# Nanobody interface review: a bacterial DUF5655 domain-containing protein

A tyrosine on a short helix marked the site on this target, a bacterial DUF5655 domain-containing protein. Beside it lay strands bearing aromatic and charged side chains, and beyond them a proline-containing loop.

Target sequence: MAVDPDHGVEEFFDGSTEGLALYNAVAEAIAGIGAASVRVSKSQIAFRRGRGFAYVWRPGRYVDSQVAAVLSFPLPRHVDSSRFKEVAHPAESVWMHHIELRDVADVDAEVRSWLTEAFNNAD

Starting nanobody: EVQLVESGGGLVQPGRSLTLSCAASGSNSSYYTMGWYRQAPGKQRELVAAINGGDAEYADSVKGRFTISRDNAKNSIYLQMNSLRPEDTALYYCARIEIPSGLLAYWGQGTQVTVSS

Modelled complex:
């Protein structure tokens, strides 16, 4: 009862007010889509509906990057868009799409549409 | 498809050194970590060392004794293991873990390290 999951998110983004703001924009968008749980680990924050369908994380810990947050989500198809920094194909029916977030406005209707598809596929 | 090939394991006496090597081939993904994991009999697989963008992370039990390094030209990582102890005995795996972690990981077959007098 006393421990708020939001404390883990704040610690994850310690030293990055920008990253936390970008995370909050994603969390708000997902809340508008449907019920999801949040899991914070050392490397990532996962939004889950049975399984993970969206992830927010800090790329600078893993690659040479000044970007404060990346939004990643798996889809059963490869979406062709210039908005993706990279689309990885880790499994036959899983394409992991990565969007570098630079402004809260990046979490727009198009991104919400992709997140909705990922949410629906996680059921 | 990512392939990982480990080498360098063996049987050594306590206090000696080994170097493990892992050559990676395949995927162009930018968002991954590479590292060494180990599994002793009856234990869970555990992180030994990981390297990302020049930063290294170590399990507490190996800090100061083990060093991970990367050679980007050879697409390889290495684990220098000094001052080996019997408790370091394990099957050592090279791993490439896609970010976000745990969604997809590629593992080598493992190389056995046995530290015994």
């Amino acid at each position: 009862m006393a421990v708020d999951p939001d404390h883990g998110v704040e610690e994850f983004f310690d030293g990055s007010t920008e990253g936390l703001a970008l995370y909050n924009a994603v969390a708000e968008a997902i809340a508008g889509i449907g019920a999801a749980s949040v899991r914070v680990s050392k490397s990532q924050i996962a939004f889950r509906r049975g399984r993970g369908f969206a992830y927010v994380w800090r790329p600078g810990r893993y690659v040479d990057s000044q970007v404060a947050a990346v939004l990643s989500f798996p889809l059963p198809r490869h979406v062709d868009s210039s908005r993706f920094k990279e689309v990885a194909h880790p499994a036959e029916s899983v394409w992991m799409h990565h969007i570098e977030l630079r402004d809260v406005a990046d979490v727009d209707a198009e991104v919400r549409s992709w997140l909705t598809e990922a949410f629906n596929n996680a059921d | 498809e990512v392939q990982l090939v480990e080498s360098g394991g063996g049987l050594v006496q306590p206090g000696r050194s080994l170097t493990l090597s892992c050559a990676a081939s395949g995927s162009n993904s930018s968002y991954y970590t590479m590292g060494w994991y180990r599994q002793a009999p009856g234990k869970q697989r555990e992180l030994v060392a990981a390297i990302n963008g020049g930063d290294a992370e170590y399990a507490d039990s190996v800090k100061g004794r083990f060093t991970i390094s990367r050679d980007n030209a050879k697409n390889s990582i290495y684990l220098q293991m000094n001052s080996l102890r019997p408790e370091d005995t394990a099957l050592y795996y090279c791993a490439r873990i896609e970010i976000p972690s745990g969604l997809l990981a590629y593992w080598g077959q493992g190389t056995q390290v046995t530290v015994s007098s």

Every structure and every effect described here was computed, and none was measured. Numbering runs sequentially along each chain and follows no antibody scheme. Each round made one or two swaps in the working design, meaning the best design up to that point, and was judged against it.

## The helix and the neighboring strands

Round 1 made G53E in CDR2, and the variant, modelled with the target, was seemingly a weaker binder. Gly53 had formed a backbone-to-backbone hydrogen bond with target Tyr62. The variant could not be placed reliably, so its contacts offered no explanation.

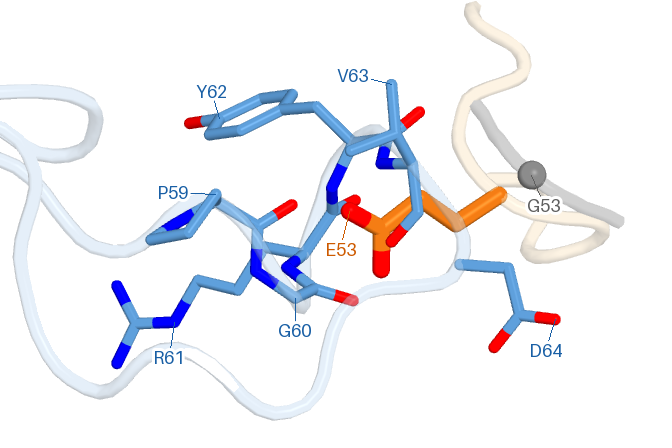
G53E overlaid on the earlier pose, with the old side chain gray, the new one orange and target residues Pro59 to Asp64 blue. In every panel, a dashed line is a polar contact in that particular model; the discussion ignores those that don't recur across predictions.

Round 2 paired Y31V with S101H, and the predicted effect on binding was unfavorable. Tyr31 in CDR1 had rested against target Trp57, Val63, Lys85 and His98 and hydrogen-bonded to target Glu100. Ser101 in CDR3 had bonded through its backbone to target Gln44. Valine lacks tyrosine's reach, but no dependable pose emerged and either swap could have been responsible.

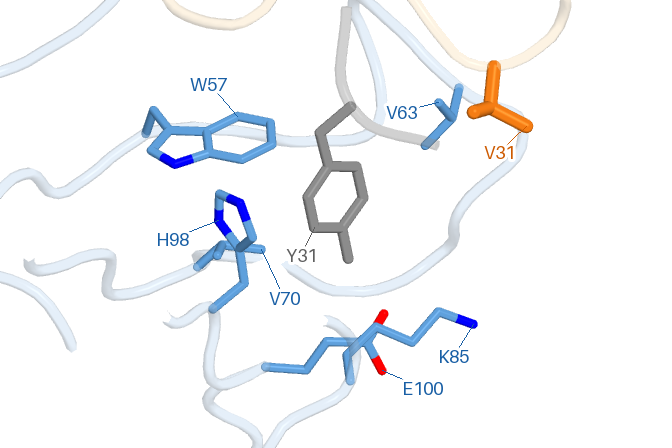
Y31V overlaid on the earlier pose, near target Trp57, Val63, Lys85, His98 and Glu100.

After I99W and P100S in round 3, predicted affinity stood below that of the working design. In CDR3, Ile99 had touched target Trp57 and Tyr62, while Pro100 had nestled against target Gln44, Tyr55, Ser72 and Met96. The new pose was uncertain. Tryptophan may have crowded the site, or losing proline may have loosened the loop.

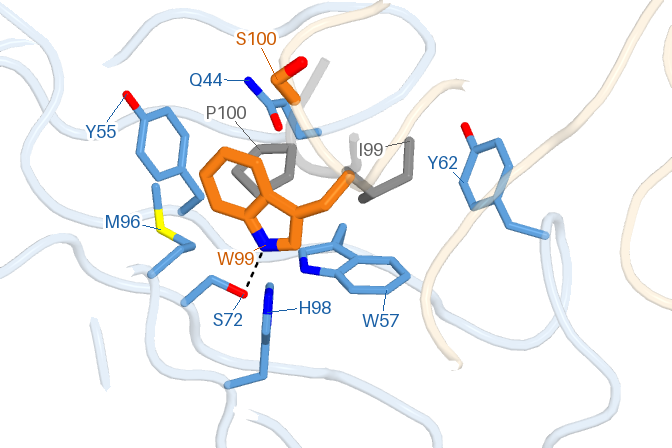
P100S and I99W with target Gln44, Tyr55, Trp57, Tyr62 and Met96.

The N52Y and P100N variant of round 4 looked like a worse binder in the model. Asn52 in CDR2 had lain against target Tyr62, and binder Pro100 again gave way to a polar residue. With no trustworthy pose, the cause remained open.

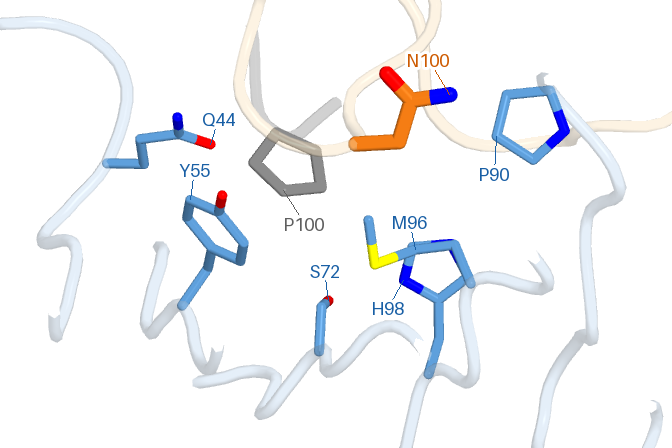
P100N with target Gln44, Tyr55, Ser72 and Met96.

## The Pro90 loop and the strand face

In round 5, L104Y was predicted to make the nanobody a far better binder, and it entered the working design. Leu104 in CDR3 had reached only target Pro90, whereas tyrosine covered Pro90, Ala91 and Val94. Its broad ring probably suited this nonpolar stretch of loop. The gain came even though binder Tyr31 lost its contact with target Lys85 and its hydrogen bond to target Glu100.

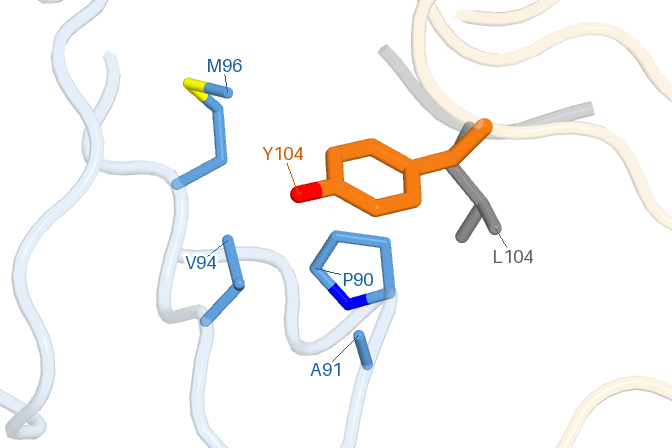
L104Y with target Pro90, Ala91, Val94 and Met96.

Round 6 combined Y31R and Y104I, and the modelled variant seemed a far weaker binder. Binder Tyr31 had been lying against target Trp57, Val63, Val70, Glu86 and His98, and binder Tyr104 against the target's Pro90 loop. With both rings gone, the nanobody found no reliable placement.

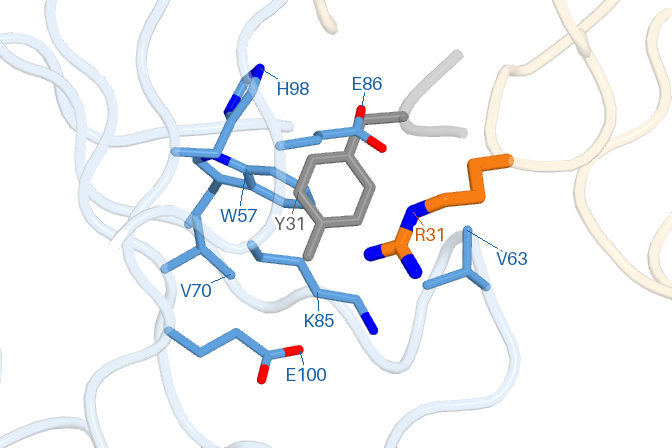
Y31R overlaid on the earlier pose, near target Trp57, Val63, Val70, Glu86 and His98.

Round 7 tried Y104M alone, and its computed effect was strongly unfavorable. Methionine kept target Pro90 but gave up Ala91 and Val94, and binder Pro100 parted from target Gln44. Binder Tyr31 regained its bond to target Glu100, and binder Glu57 formed a salt bridge with target Lys42, without making up the loss. A flexible hydrophobic chain was apparently no substitute for the ring.

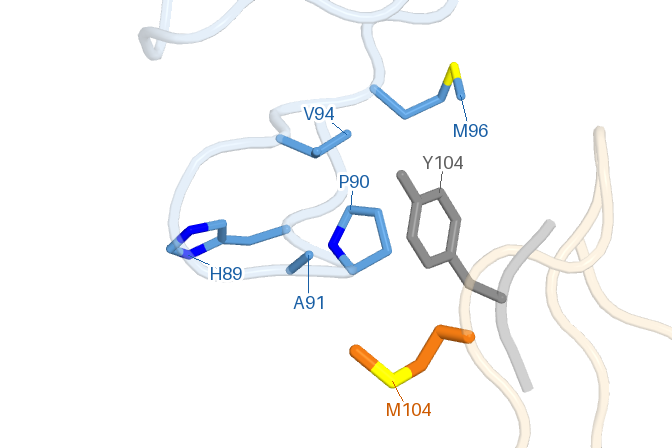
Y104M with target His89, Pro90, Ala91 and Val94.

With Y31F and P100D in round 8, expected affinity fell far below the working design's. The swaps took the hydroxyl from binder Tyr31 and put a charge where proline had met target Tyr55 and Met96. Burying aspartate there could be costly, but the pose was unresolved and phenylalanine was never tested alone.

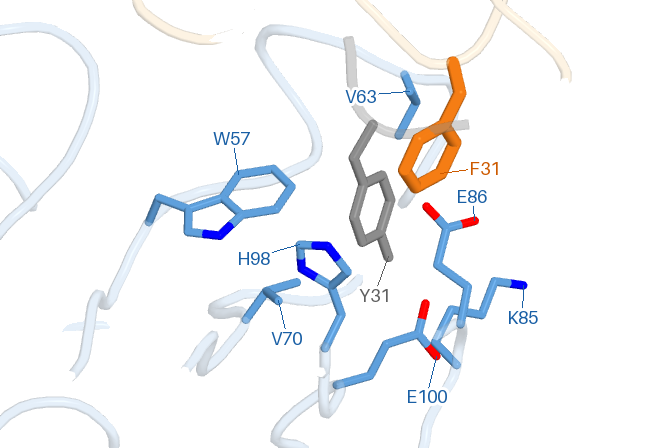
Y31F overlaid on the earlier pose, near target Trp57, Val70, His98 and Glu100.

The round 9 variant, I99L with Y106I, looked like a poorer binder in the prediction. The pose shifted, and binder residue 99 moved from target Trp57 and Tyr62 to Tyr55 and Met96. Binder Ile106 met target Ala88 and Pro90, where tyrosine had only grazed His89 and Pro90. In CDR1, Ser27 replaced Ser30 in bonding to target Glu86, and Tyr31 traded target His98 for Pro59 and Lys85. This wider rearrangement may explain the decline.

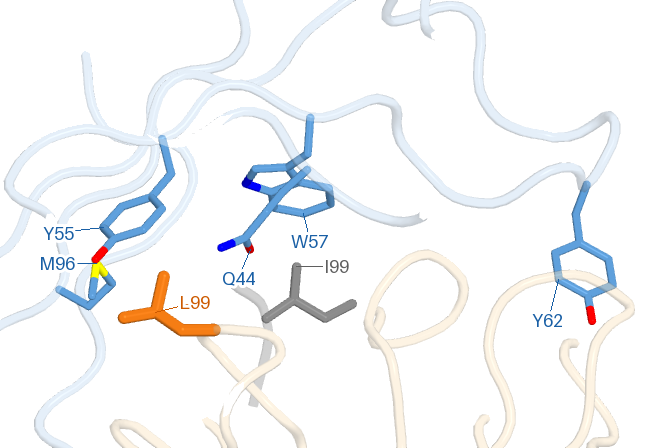
I99L with target Tyr55, Trp57, Tyr62 and Met96.

## CDR1 and target Glu86

In round 10, S30I was predicted to leave binding about unchanged, and it was not kept. Binder Ser30 had hydrogen-bonded to target Glu86 through both backbone and side chain. Isoleucine preserved the backbone bond, and binder Tyr31 picked up target Lys85, so the serine hydroxyl seemed dispensable.

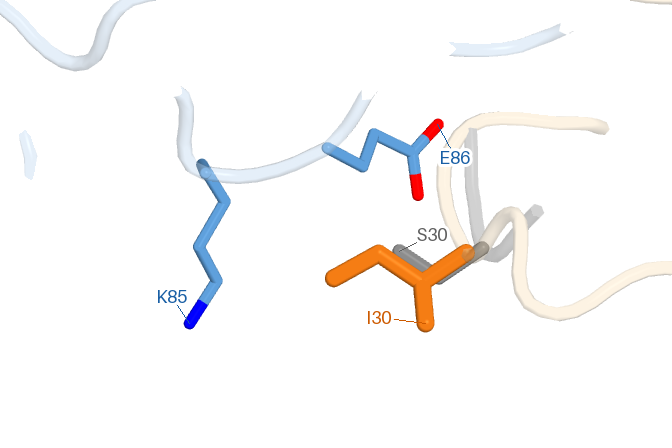
S30I with target Lys85 and Glu86.

The N28S variant modelled in round 11 seemed much the same as a binder and was set aside. Both asparagine and serine only brushed target Glu86, as might be expected at the rim of an interface. A salt bridge from binder Glu57 to target Lys42 appeared without evident benefit.

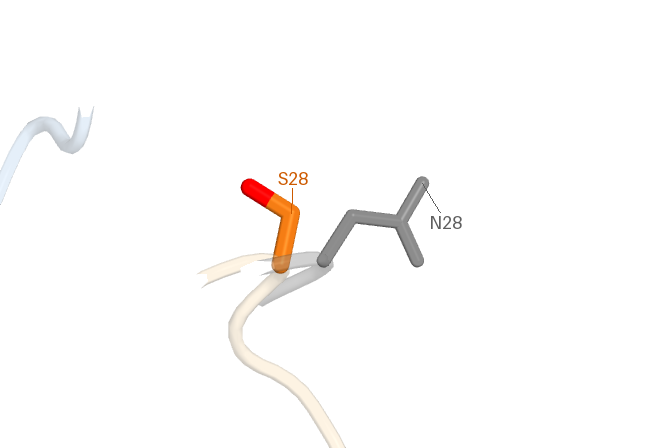
N28S, with no target residue near enough to draw.

Round 12 brought S30R and Y104L, whose predicted effect was heavily unfavorable. Arginine replaced the serine bonded to target Glu86, and no credible pose resulted. Returning to leucine undid the round 5 swap at the target's Pro90 loop, which could account for much of the loss and left arginine's share unknown.

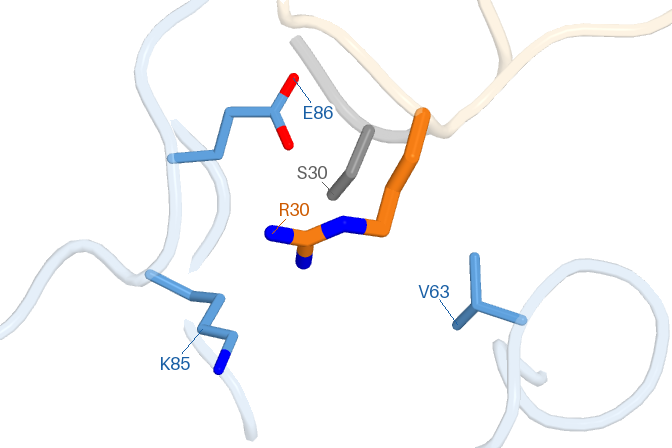
S30R with target Val63, Lys85 and Glu86.

## CDR3 and the target's aromatic cluster

After S101T and L103I in round 13, computed affinity stood roughly level with the working design, which stayed as it was. Binder residue 101 exchanged its backbone hydrogen bond to target Gln44 for contact with target Tyr55, while binder residue 103 let go of Tyr55. The changes may have offset each other.

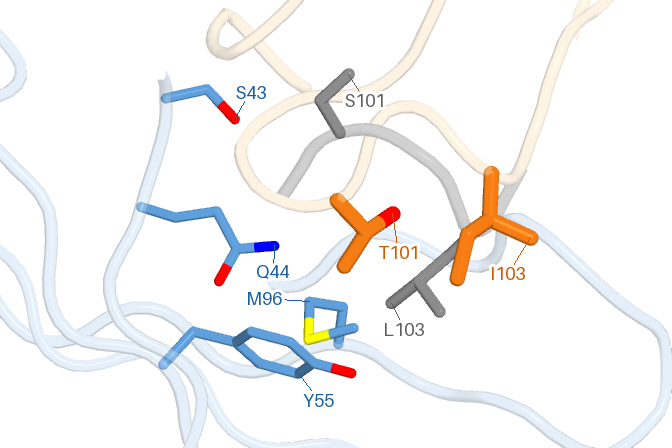
S101T and L103I with target Ser43, Gln44, Tyr55 and Met96.

The G54R and I99L variant of round 14 looked like a better binder in the model, and both swaps were carried forward. Binder Leu99 lay against target Trp57 and Tyr62 as isoleucine had, and neither glycine nor arginine at CDR2 position 54 held a lasting contact. Binder Tyr31 recovered target Lys85 and its bond to target Glu100. Contacts at the swapped positions did not explain the gain, and neither swap could be credited alone.

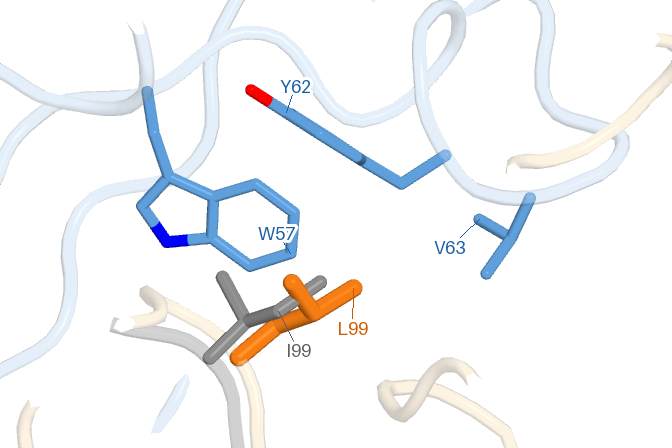
I99L with target Trp57, Tyr62 and Val63.

In round 15, L99N and Y104I were predicted to leave a far poorer binder. Asparagine put a polar amide where leucine had met target Trp57 and Tyr62, and isoleucine replaced the ring on target Pro90, Ala91 and Val94. Both could have weakened nonpolar packing, though the complex was too uncertain to show it.

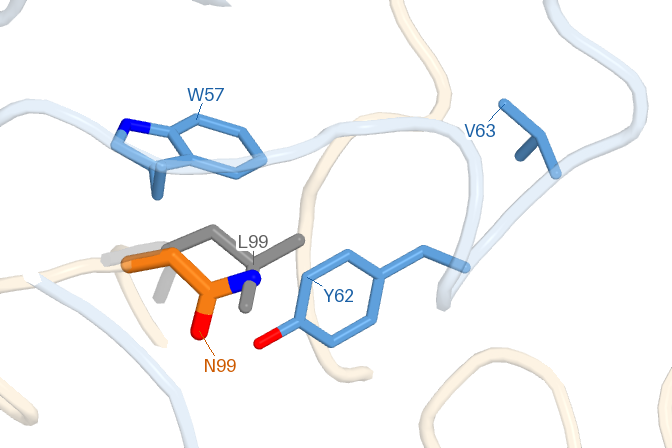
L99N with target Trp57, Tyr62 and Val63.

## The flanks at target Tyr62 and Pro90

Round 16 made T33D and Y104G, and the modelled variant appeared a much weaker binder. Thr33 in CDR1 had leaned on target Tyr62. Aspartate kept that contact and added hydrogen bonds to target Ser43 and Tyr62, but binder Gly104 scarcely reached target Pro90. The pose moved, with binder Ser27 and Tyr32 taking over from Ser30 at target Glu86, and binder Tyr31 leaving target Val70. The new bonds apparently could not offset the lost packing.

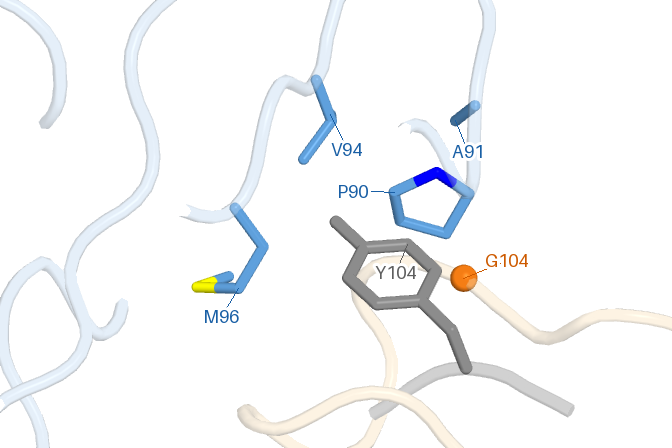
Y104G with target Pro90, Ala91, Val94 and Met96.

For T33H and Y106W in round 17, the computed effect was unfavorable. Binder Trp106 settled against target Pro90, which tyrosine had only skimmed, but binder His33 lost threonine's contact with target Tyr62. Binder Tyr31 also lost target Lys85 and its bonds to target Glu86 and Glu100. These losses seemingly outweighed new contacts from binder Ser29 to target Glu86 and binder Ser101 to target Tyr55.

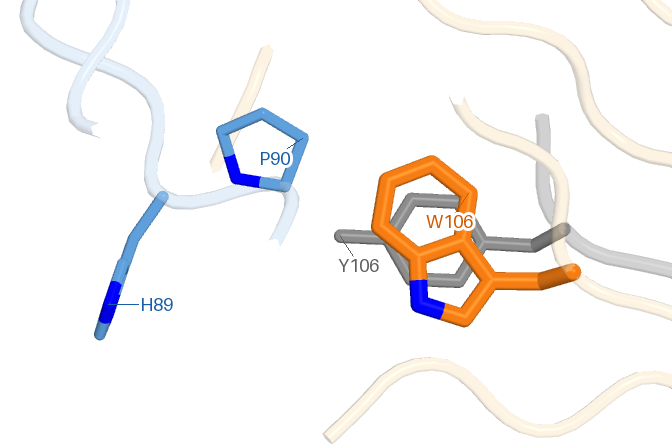
Y106W with target His89 and Pro90.

After Y31N and Y104V in round 18, predicted affinity stood far below that of the working design. Small side chains replaced the binder tyrosines that had covered the target's strand face and Pro90 loop. No settled pose remained, plausibly because so much contact surface had been removed.

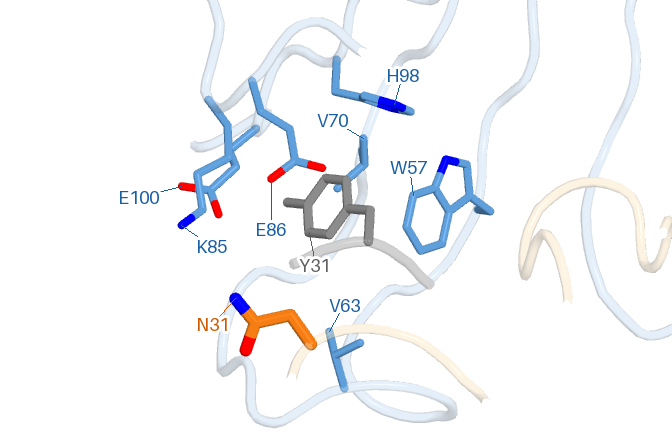
Y31N overlaid on the earlier pose, near target Trp57, Val70, Glu86, His98 and Glu100.

The T33I and G53E variant of round 19 looked like a better binder in the prediction and became the working design. Binder Ile33 stayed against target Tyr62. Binder Glu53 kept glycine's backbone bond to that tyrosine, and added contact with target Val63 and a hydrogen bond to the backbone of target Asp64. Binder Arg54 now bonded to the backbone of target Gly60 and lay along Arg61 and Tyr62, while binder Tyr31 lost its bond to target Glu100.

A fuller grip on the helix probably explained the gain. G53E alone had fared worse in round 1, so its effect seemed to depend on Ile33, on the swaps adopted in between, or on both.

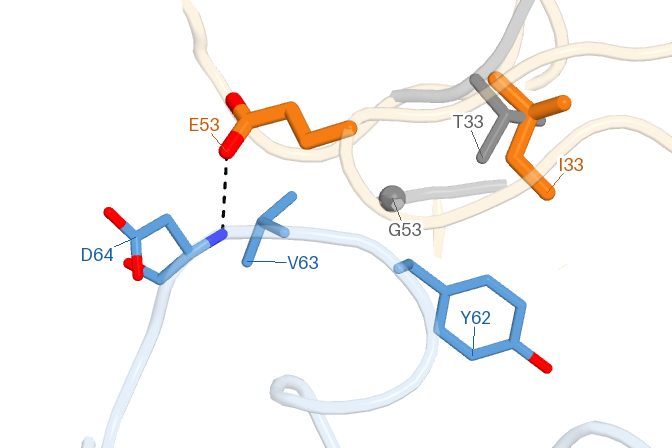
G53E and T33I with target Tyr62, Val63 and Asp64.

## The whole interface

The best design overall came from round 19 and carried T33I, G53E, G54R, I99L and L104Y. It was predicted to bind far better than the starting nanobody, and its interface was modelled with confidence.

Final sequence: EVQLVESGGGLVQPGRSLTLSCAASGSNSSYYIMGWYRQAPGKQRELVAAINERDAEYADSVKGRFTISRDNAKNSIYLQMNSLRPEDTALYYCARIELPSGLYAYWGQGTQVTVSS

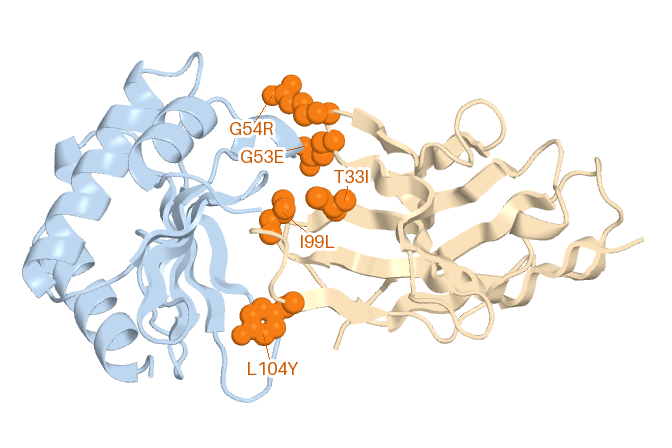
The final complex, with the target pale blue, the binder pale orange and side chains that differ from the start as orange spheres.

The predictions most clearly favored tyrosine at binder position 104, which in the final design spread over target Pro90, Ala91, Val94 and Met96. Leucine and methionine were far poorer there in direct comparisons. They also favored keeping binder Tyr31 on the strand face and binder Pro100 beside target Tyr55. Every variant that replaced either lost ground, although each also carried a second swap.

Against target Trp57 and Tyr62, the predictions favored a medium aliphatic side chain, leucine or isoleucine, at binder position 99. Around the helix they favored binder Ile33, Glu53 and Arg54 as a set, combining packing, hydrogen bonds to the target backbone and a salt bridge from Arg54 to target Asp64. Binder positions 28, 30, 101 and 103 tolerated some change.

The changes to avoid, by these predictions, were removing the binder's rings at 31 and 104, placing polar residues at 99 or 100, and giving up broad packing for an extra hydrogen bond or salt bridge.